# Changing an antibody against a cysteine-rich CPXCG protein

The antibody covers a stretch of strands and neighbouring loops on a small cysteine-rich CPXCG protein from Gammaproteobacteria. This surface is rich in acidic side chains, interspersed with hydrophobic residues and cysteines.

Target: MNQLVEERIYCPFCGEPISVLIDCSVPEQEYIEDCQVCCKPIDFMVTVDESGNPNVVVSGENDSY

Starting antibody variable domains: VH: QVQLQQPGAELVKPGASVKVSCKASGYTFTSYYMYWVKQRPGQGLEWIGRIYPDDDFINYNQKFKGKATLTVDKSSSTAYMQLSSLTSEDSAVYYCAITDDSTPRVFDYWGQGTSVTVSS VL: DIVMTQSQKFMSTSVGDRVSVTCKASQNIIFRLAWYQQKPGQSPKALIYSASSRLSGVPDRFTGSGSGTDFTLTISNVQSEDLAEYFCQQYYSRTLTFGAGTKLELK

Residues are numbered sequentially along each chain, without an antibody numbering scheme. Nobody has measured binding here: every structure and outcome comes from a prediction model. Each mutant is compared with the parent sequence, meaning the best design so far.

## 1. Heavy-chain Y33→N / light-chain R32→M

Heavy-chain Y33 lies against target C39 and hydrogen-bonds to its backbone. Light-chain R32 rests on target Y31 and forms a salt bridge with E33. Do these changes compromise recognition of the target?

Yes, predicted recognition suffers, and the model cannot place the mutant reliably. Asparagine lacks the ring's reach and methionine has no charge, so either could be responsible.

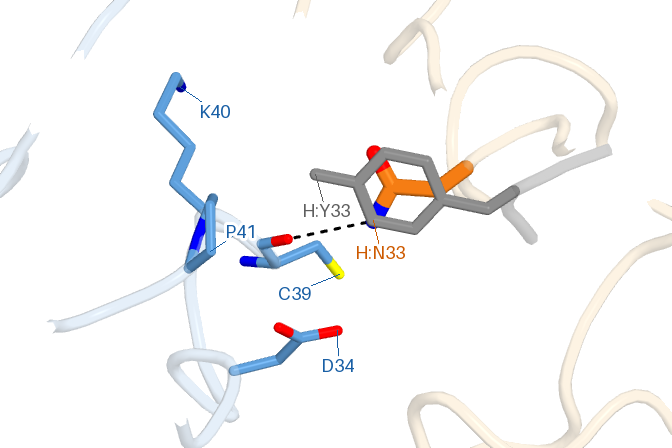
Heavy-chain Y33→N near target D34, C39, K40 and P41, with the old side chain gray, the new one orange and target residues blue. Throughout, dashed lines are the polar contacts of just the one model drawn; the discussion ignores those that don't recur across predictions.

## 2. Heavy-chain D55→Y / N59→I

In the second heavy-chain binding loop, D55 pairs with target K40 and N59 hydrogen-bonds to target D63. Could these changes cost the binder some of its grip?

Yes, the modelled grip loosens, and no dependable binding arrangement emerges. Tyrosine cannot form the salt bridge, nor isoleucine the side-chain hydrogen bond, but their effects cannot be separated.

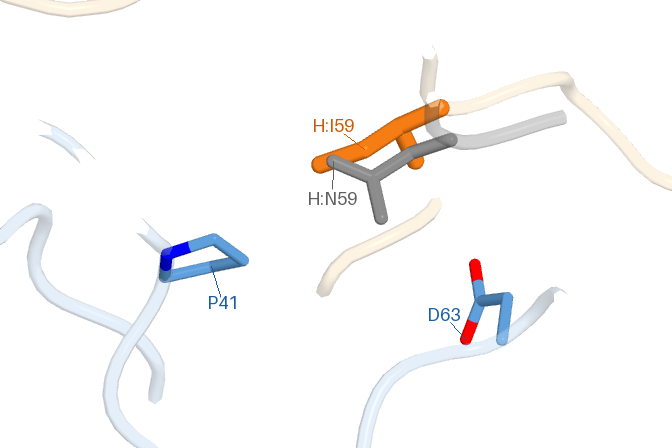
Heavy-chain N59→I near target P41 and D63.

## 3. Light-chain Y92→Q / R94→P

In the third light-chain loop, Y92 lies against target E30 and Y31 and hydrogen-bonds to the backbones of E30 and I32. R94 contacts target I32 and forms salt bridges with D43, E61 and D63. Weaker or stronger: the binder with both changes?

Weaker, by prediction, with its position on the target uncertain. A ring and a positive charge disappear, and proline may also distort the backbone that meets the target strand.

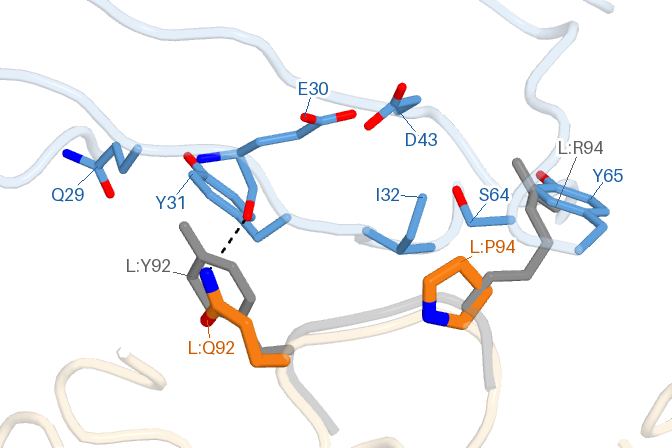
Light-chain Y92→Q / R94→P near target E30, Y31, I32 and D43.

## 4. Heavy-chain Y52→V / light-chain R32→K

Heavy-chain Y52 presses against target C39, while light-chain R32 engages target Y31 and E33. Please excuse the basic question, but what do these changes do to affinity?

They reduce the predicted affinity and leave the complex poorly defined. Lysine preserves the charge whereas valine removes a whole ring, making valine the likelier cause, though neither is tested alone.

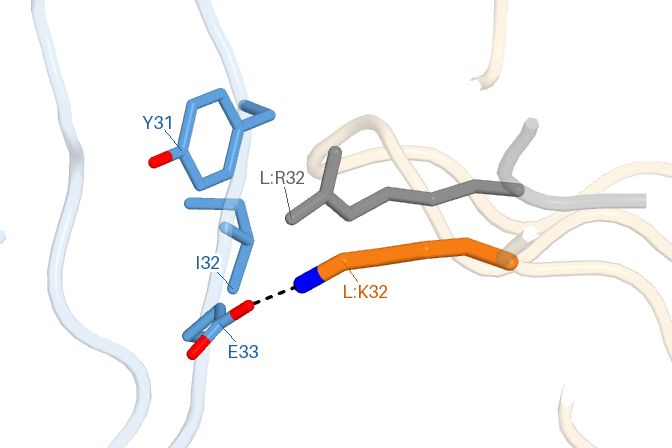
Light-chain R32→K near target Y31, I32 and E33.

## 5. Heavy-chain R50→G

Heavy-chain R50 forms a salt bridge with target D34. How does glycine here affect the thermodynamic favourability of binding?

The computed favourability goes down, and the model finds no convincing placement. This lone change shows that the arginine matters, probably because it supplies a countercharge for D34. The rejected mutants leave the starting sequence as parent.

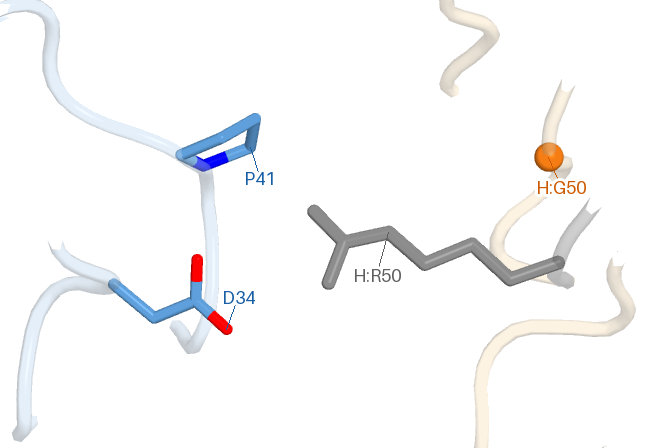
Heavy-chain R50→G near target D34 and P41.

## 6. Light-chain I30→Q / R32→F / R94→N

Light-chain I30 nestles against target V26 and Q29, while R32 and R94 pair with target acids. True or false: compared with the parent sequence, these changes alter binding very little.

False; predicted binding deteriorates sharply, with no trustworthy arrangement. Removing two positive charges facing an acidic surface while making a hydrophobic contact polar plausibly adds up to a large penalty.

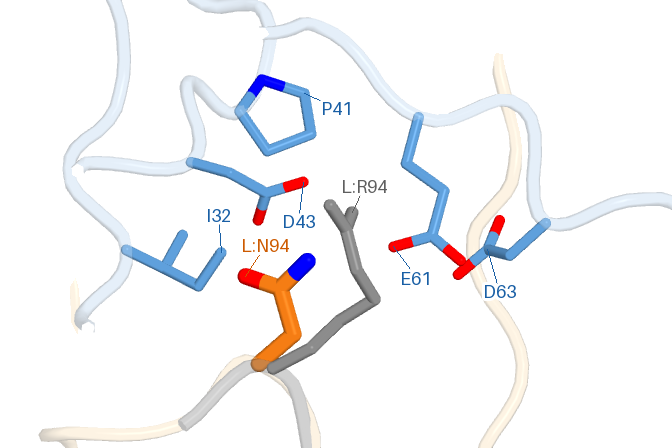
Light-chain R94→N, laid onto the earlier design's pose, near target I32, D43, E61 and D63.

## 7. Heavy-chain Y52→F / T103→P

Heavy-chain Y52 contacts target C39, whereas T103, in the third heavy-chain loop, has no lasting target contact. Do these changes compromise recognition?

No, predicted recognition improves, and this mutant becomes the parent sequence. F52 keeps the C39 contact without a hydroxyl. P103 makes no consistent contact, but neighbouring P104 now meets target D34, while heavy-chain N59 loses its bond to target D63. Proline may steady the loop, although either change could supply the gain.

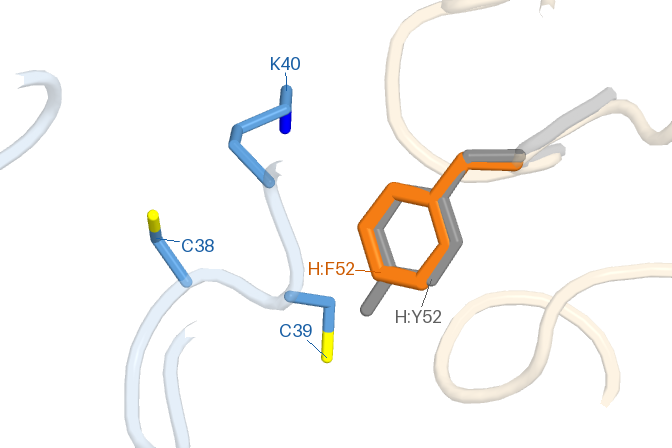
Heavy-chain Y52→F near target C38, C39 and K40.

## 8. Heavy-chain Y33→R / F52→Y

Both heavy-chain rings rest on target C39, and Y33 also bonds to its backbone. Could these changes cost the binder some grip?

Yes, the computed grip loosens. R33 only grazes target D34 and C39, while Y52 takes over the backbone bond and contacts C39, K40 and P41. Despite new contacts elsewhere, heavy-chain R50 loses its salt bridge and light-chain I30 leaves target V26 and Q29. Placing another arginine near R50 may unsettle the interface.

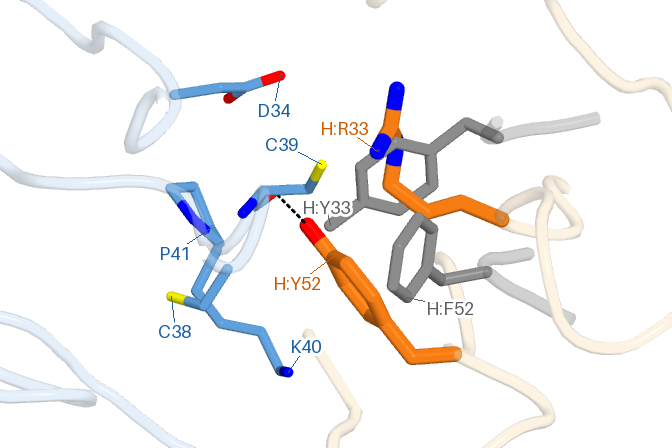
Heavy-chain Y33→R / F52→Y near target D34, C39, K40 and P41.

## 9. Light-chain S93→G

Light-chain S93 sits between Y92 and R94 and just brushes target I32. Weaker or stronger: the binder with glycine here?

Stronger, the model predicts, so G93 joins the parent sequence. It touches I32 just as lightly, and the contacts do not explain the gain. Glycine might let the loop adopt a less strained shape.

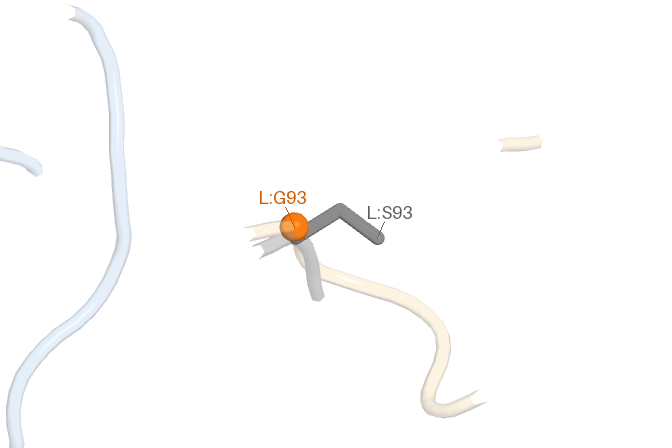
Light-chain S93→G, with no target residue close enough to be drawn.

## 10. Heavy-chain Y35→S / light-chain R32→L / Y92→Q

Heavy-chain Y35 skims target D34. Light-chain R32 engages target Y31 and E33, and Y92 lies along target E30 to I32. Forgive the basic question, but what do these changes do to affinity?

They greatly reduce the predicted affinity. S35 has no stable target contact, and L32 keeps Y31 but loses the E33 salt bridge, while Q92 preserves the tyrosine's contacts. The missing charge is a likely contributor, though shrinking heavy-chain Y35 could also remove support within the antibody.

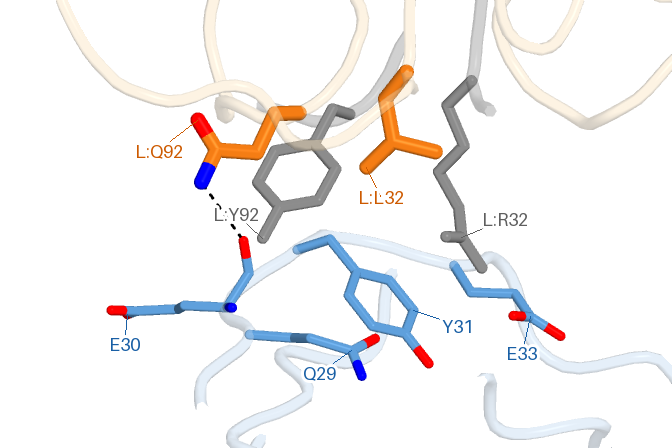
Light-chain R32→L / Y92→Q near target E30, Y31 and E33.

## 11. Heavy-chain D55→H / light-chain I30→Y / Y92→D

Heavy-chain D55 pairs with target K40. Light-chain I30 now contacts target D23, V26 and Q29, with Y92 beside target E30. How do these changes affect the thermodynamic favourability of binding?

It falls steeply in the model, which cannot settle on a complex. Histidine removes the negative charge facing K40, tyrosine may crowd its site, and aspartate may repel E30. Their individual shares are unknown.

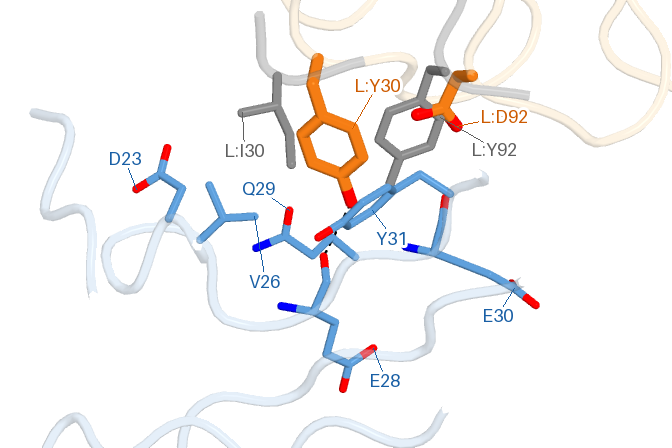
Light-chain I30→Y / Y92→D near target D23, V26, Q29 and E30.

## 12. Heavy-chain Y33→W / P104→Y / light-chain R32→K

Heavy-chain Y33 holds target C39, P104 contacts target D34, and light-chain R32 engages target Y31 and E33. True or false: these changes alter binding very little.

False; predicted binding improves, and all three enter the parent sequence. W33 keeps the backbone bond and spreads across target C39, K40 and P41. Y104 makes no persistent contact, and light-chain I30 loses target D23. K32 retains Y31 and the E33 salt bridge, supporting the suspicion of valine in mutant 4. Tryptophan's broader ring is a plausible but unisolated source of the gain.

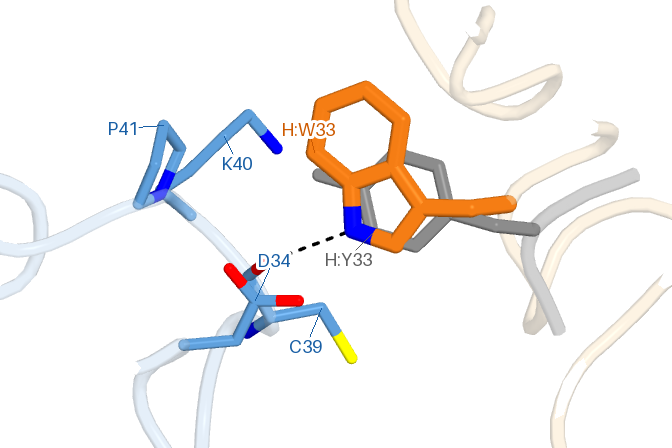
Heavy-chain Y33→W near target D34, C39, K40 and P41.

## 13. Heavy-chain R50→Y / F52→W

Heavy-chain R50 pairs with target D34, and F52 lies on target C39. Do these changes compromise recognition?

Yes, predicted recognition is severely compromised. Y50 contacts target P41 instead, and W52 moves to K40. Heavy-chain I58 and N59 gain bonds near the target's tail, but the light chain loses contacts with target V26, Q29 and Y31. The lost salt bridge fits mutant 5, and the added bulk may shift the whole antibody.

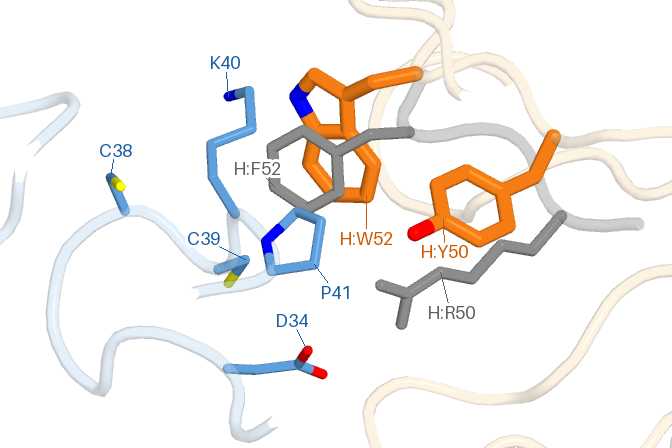
Heavy-chain R50→Y / F52→W near target D34, C39, K40 and P41.

## 14. Heavy-chain W33→D / light-chain Y91→P

Heavy-chain W33 covers target C39, K40 and P41, while light-chain Y91 has only glancing contact with target I32. Could these changes cost the binder some grip?

Yes, the modelled grip loosens greatly, and no credible placement remains. Aspartate gives up the ring and brings negative charge near target D34, while proline may bend the light-chain loop. Either could be damaging.

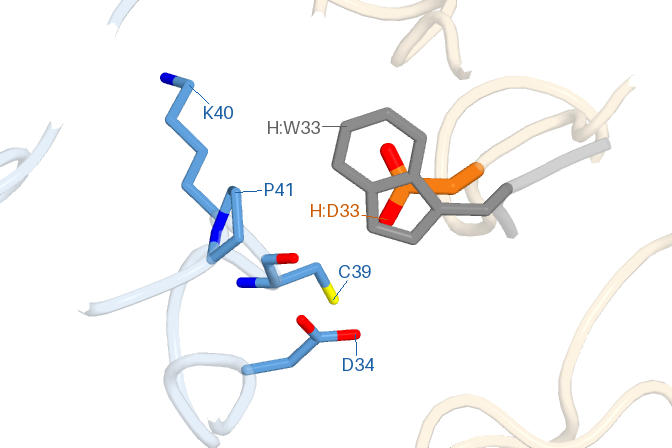
Heavy-chain W33→D near target D34, C39, K40 and P41.

## 15. Heavy-chain F57→W / light-chain Y92→Q / R94→H

Heavy-chain F57 contacts target F13, K40 and P41. Light-chain Y92 lies along target E30 to I32, and R94 now only rests on I32. Weaker or stronger: the binder with these changes?

Weaker, by prediction. W57 loses P41, Q92 keeps its hydrogen bonds but stops lying against E30, and H94 merely skims I32 and the target's tail. Light-chain I30 trades target V26 for D23. Several small losses of fit may accumulate.

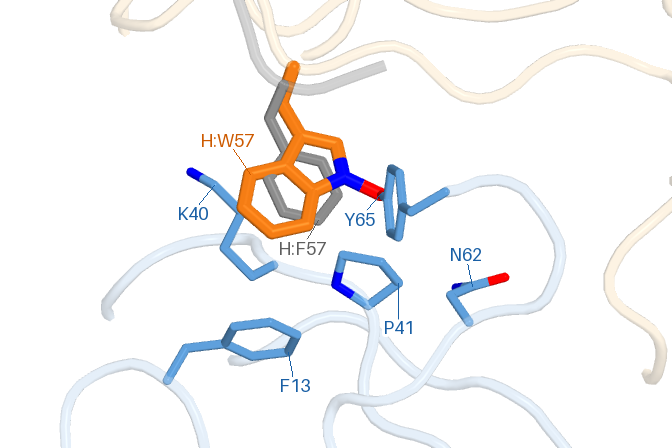
Heavy-chain F57→W near target F13, K40 and P41.

## What does this target want from a binder?

The best design is mutant 12, carrying heavy-chain Y33→W / Y52→F / T103→P / P104→Y and light-chain R32→K / S93→G. Its predicted binding is far better than the starting antibody's, and its interface is confidently modelled.

Final sequence: VH: QVQLQQPGAELVKPGASVKVSCKASGYTFTSYWMYWVKQRPGQGLEWIGRIFPDDDFINYNQKFKGKATLTVDKSSSTAYMQLSSLTSEDSAVYYCAITDDSPYRVFDYWGQGTSVTVSS VL: DIVMTQSQKFMSTSVGDRVSVTCKASQNIIFKLAWYQQKPGQSPKALIYSASSRLSGVPDRFTGSGSGTDFTLTISNVQSEDLAEYFCQQYYGRTLTFGAGTKLELK

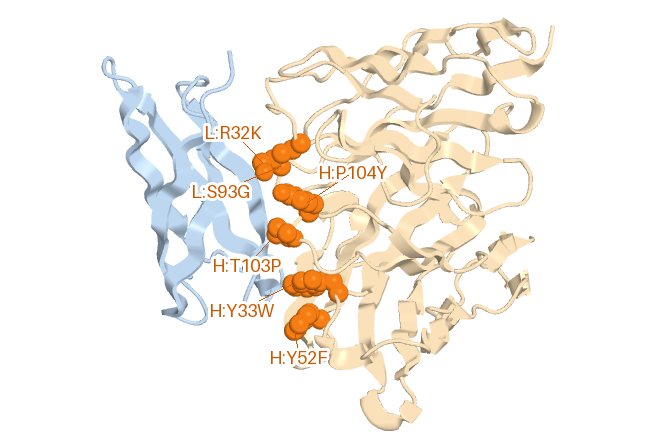
The final complex, with the target pale blue, the binder pale orange and side chains that differ from the start as orange spheres.

The predictions favor aromatic heavy-chain side chains over target C39, K40 and P41: tryptophan at 33, which also bonds to the C39 backbone, and phenylalanine at 52 and 57. They favor complementary charges, with heavy-chain R50 facing target D34, heavy-chain D55 facing K40, and lysine or arginine at light-chain 32 facing E33.

Along the target strand, the preferred design keeps hydrophobic light-chain I30 against V26 and Q29, and light-chain Y92 bonded to the backbone, with flexible G93 next door. Heavy-chain R105 and light-chain R94 rest on target I32, and heavy-chain P103 meets target Q36.

The predictions argue against removing the charge pairs at D34, K40 and E33, replacing the heavy-chain 33 ring with a polar or charged side chain, or putting proline at light-chain 91 or 94. Only heavy-chain R50→G and light-chain S93→G are tested alone, so the other preferences are inferred from combined changes.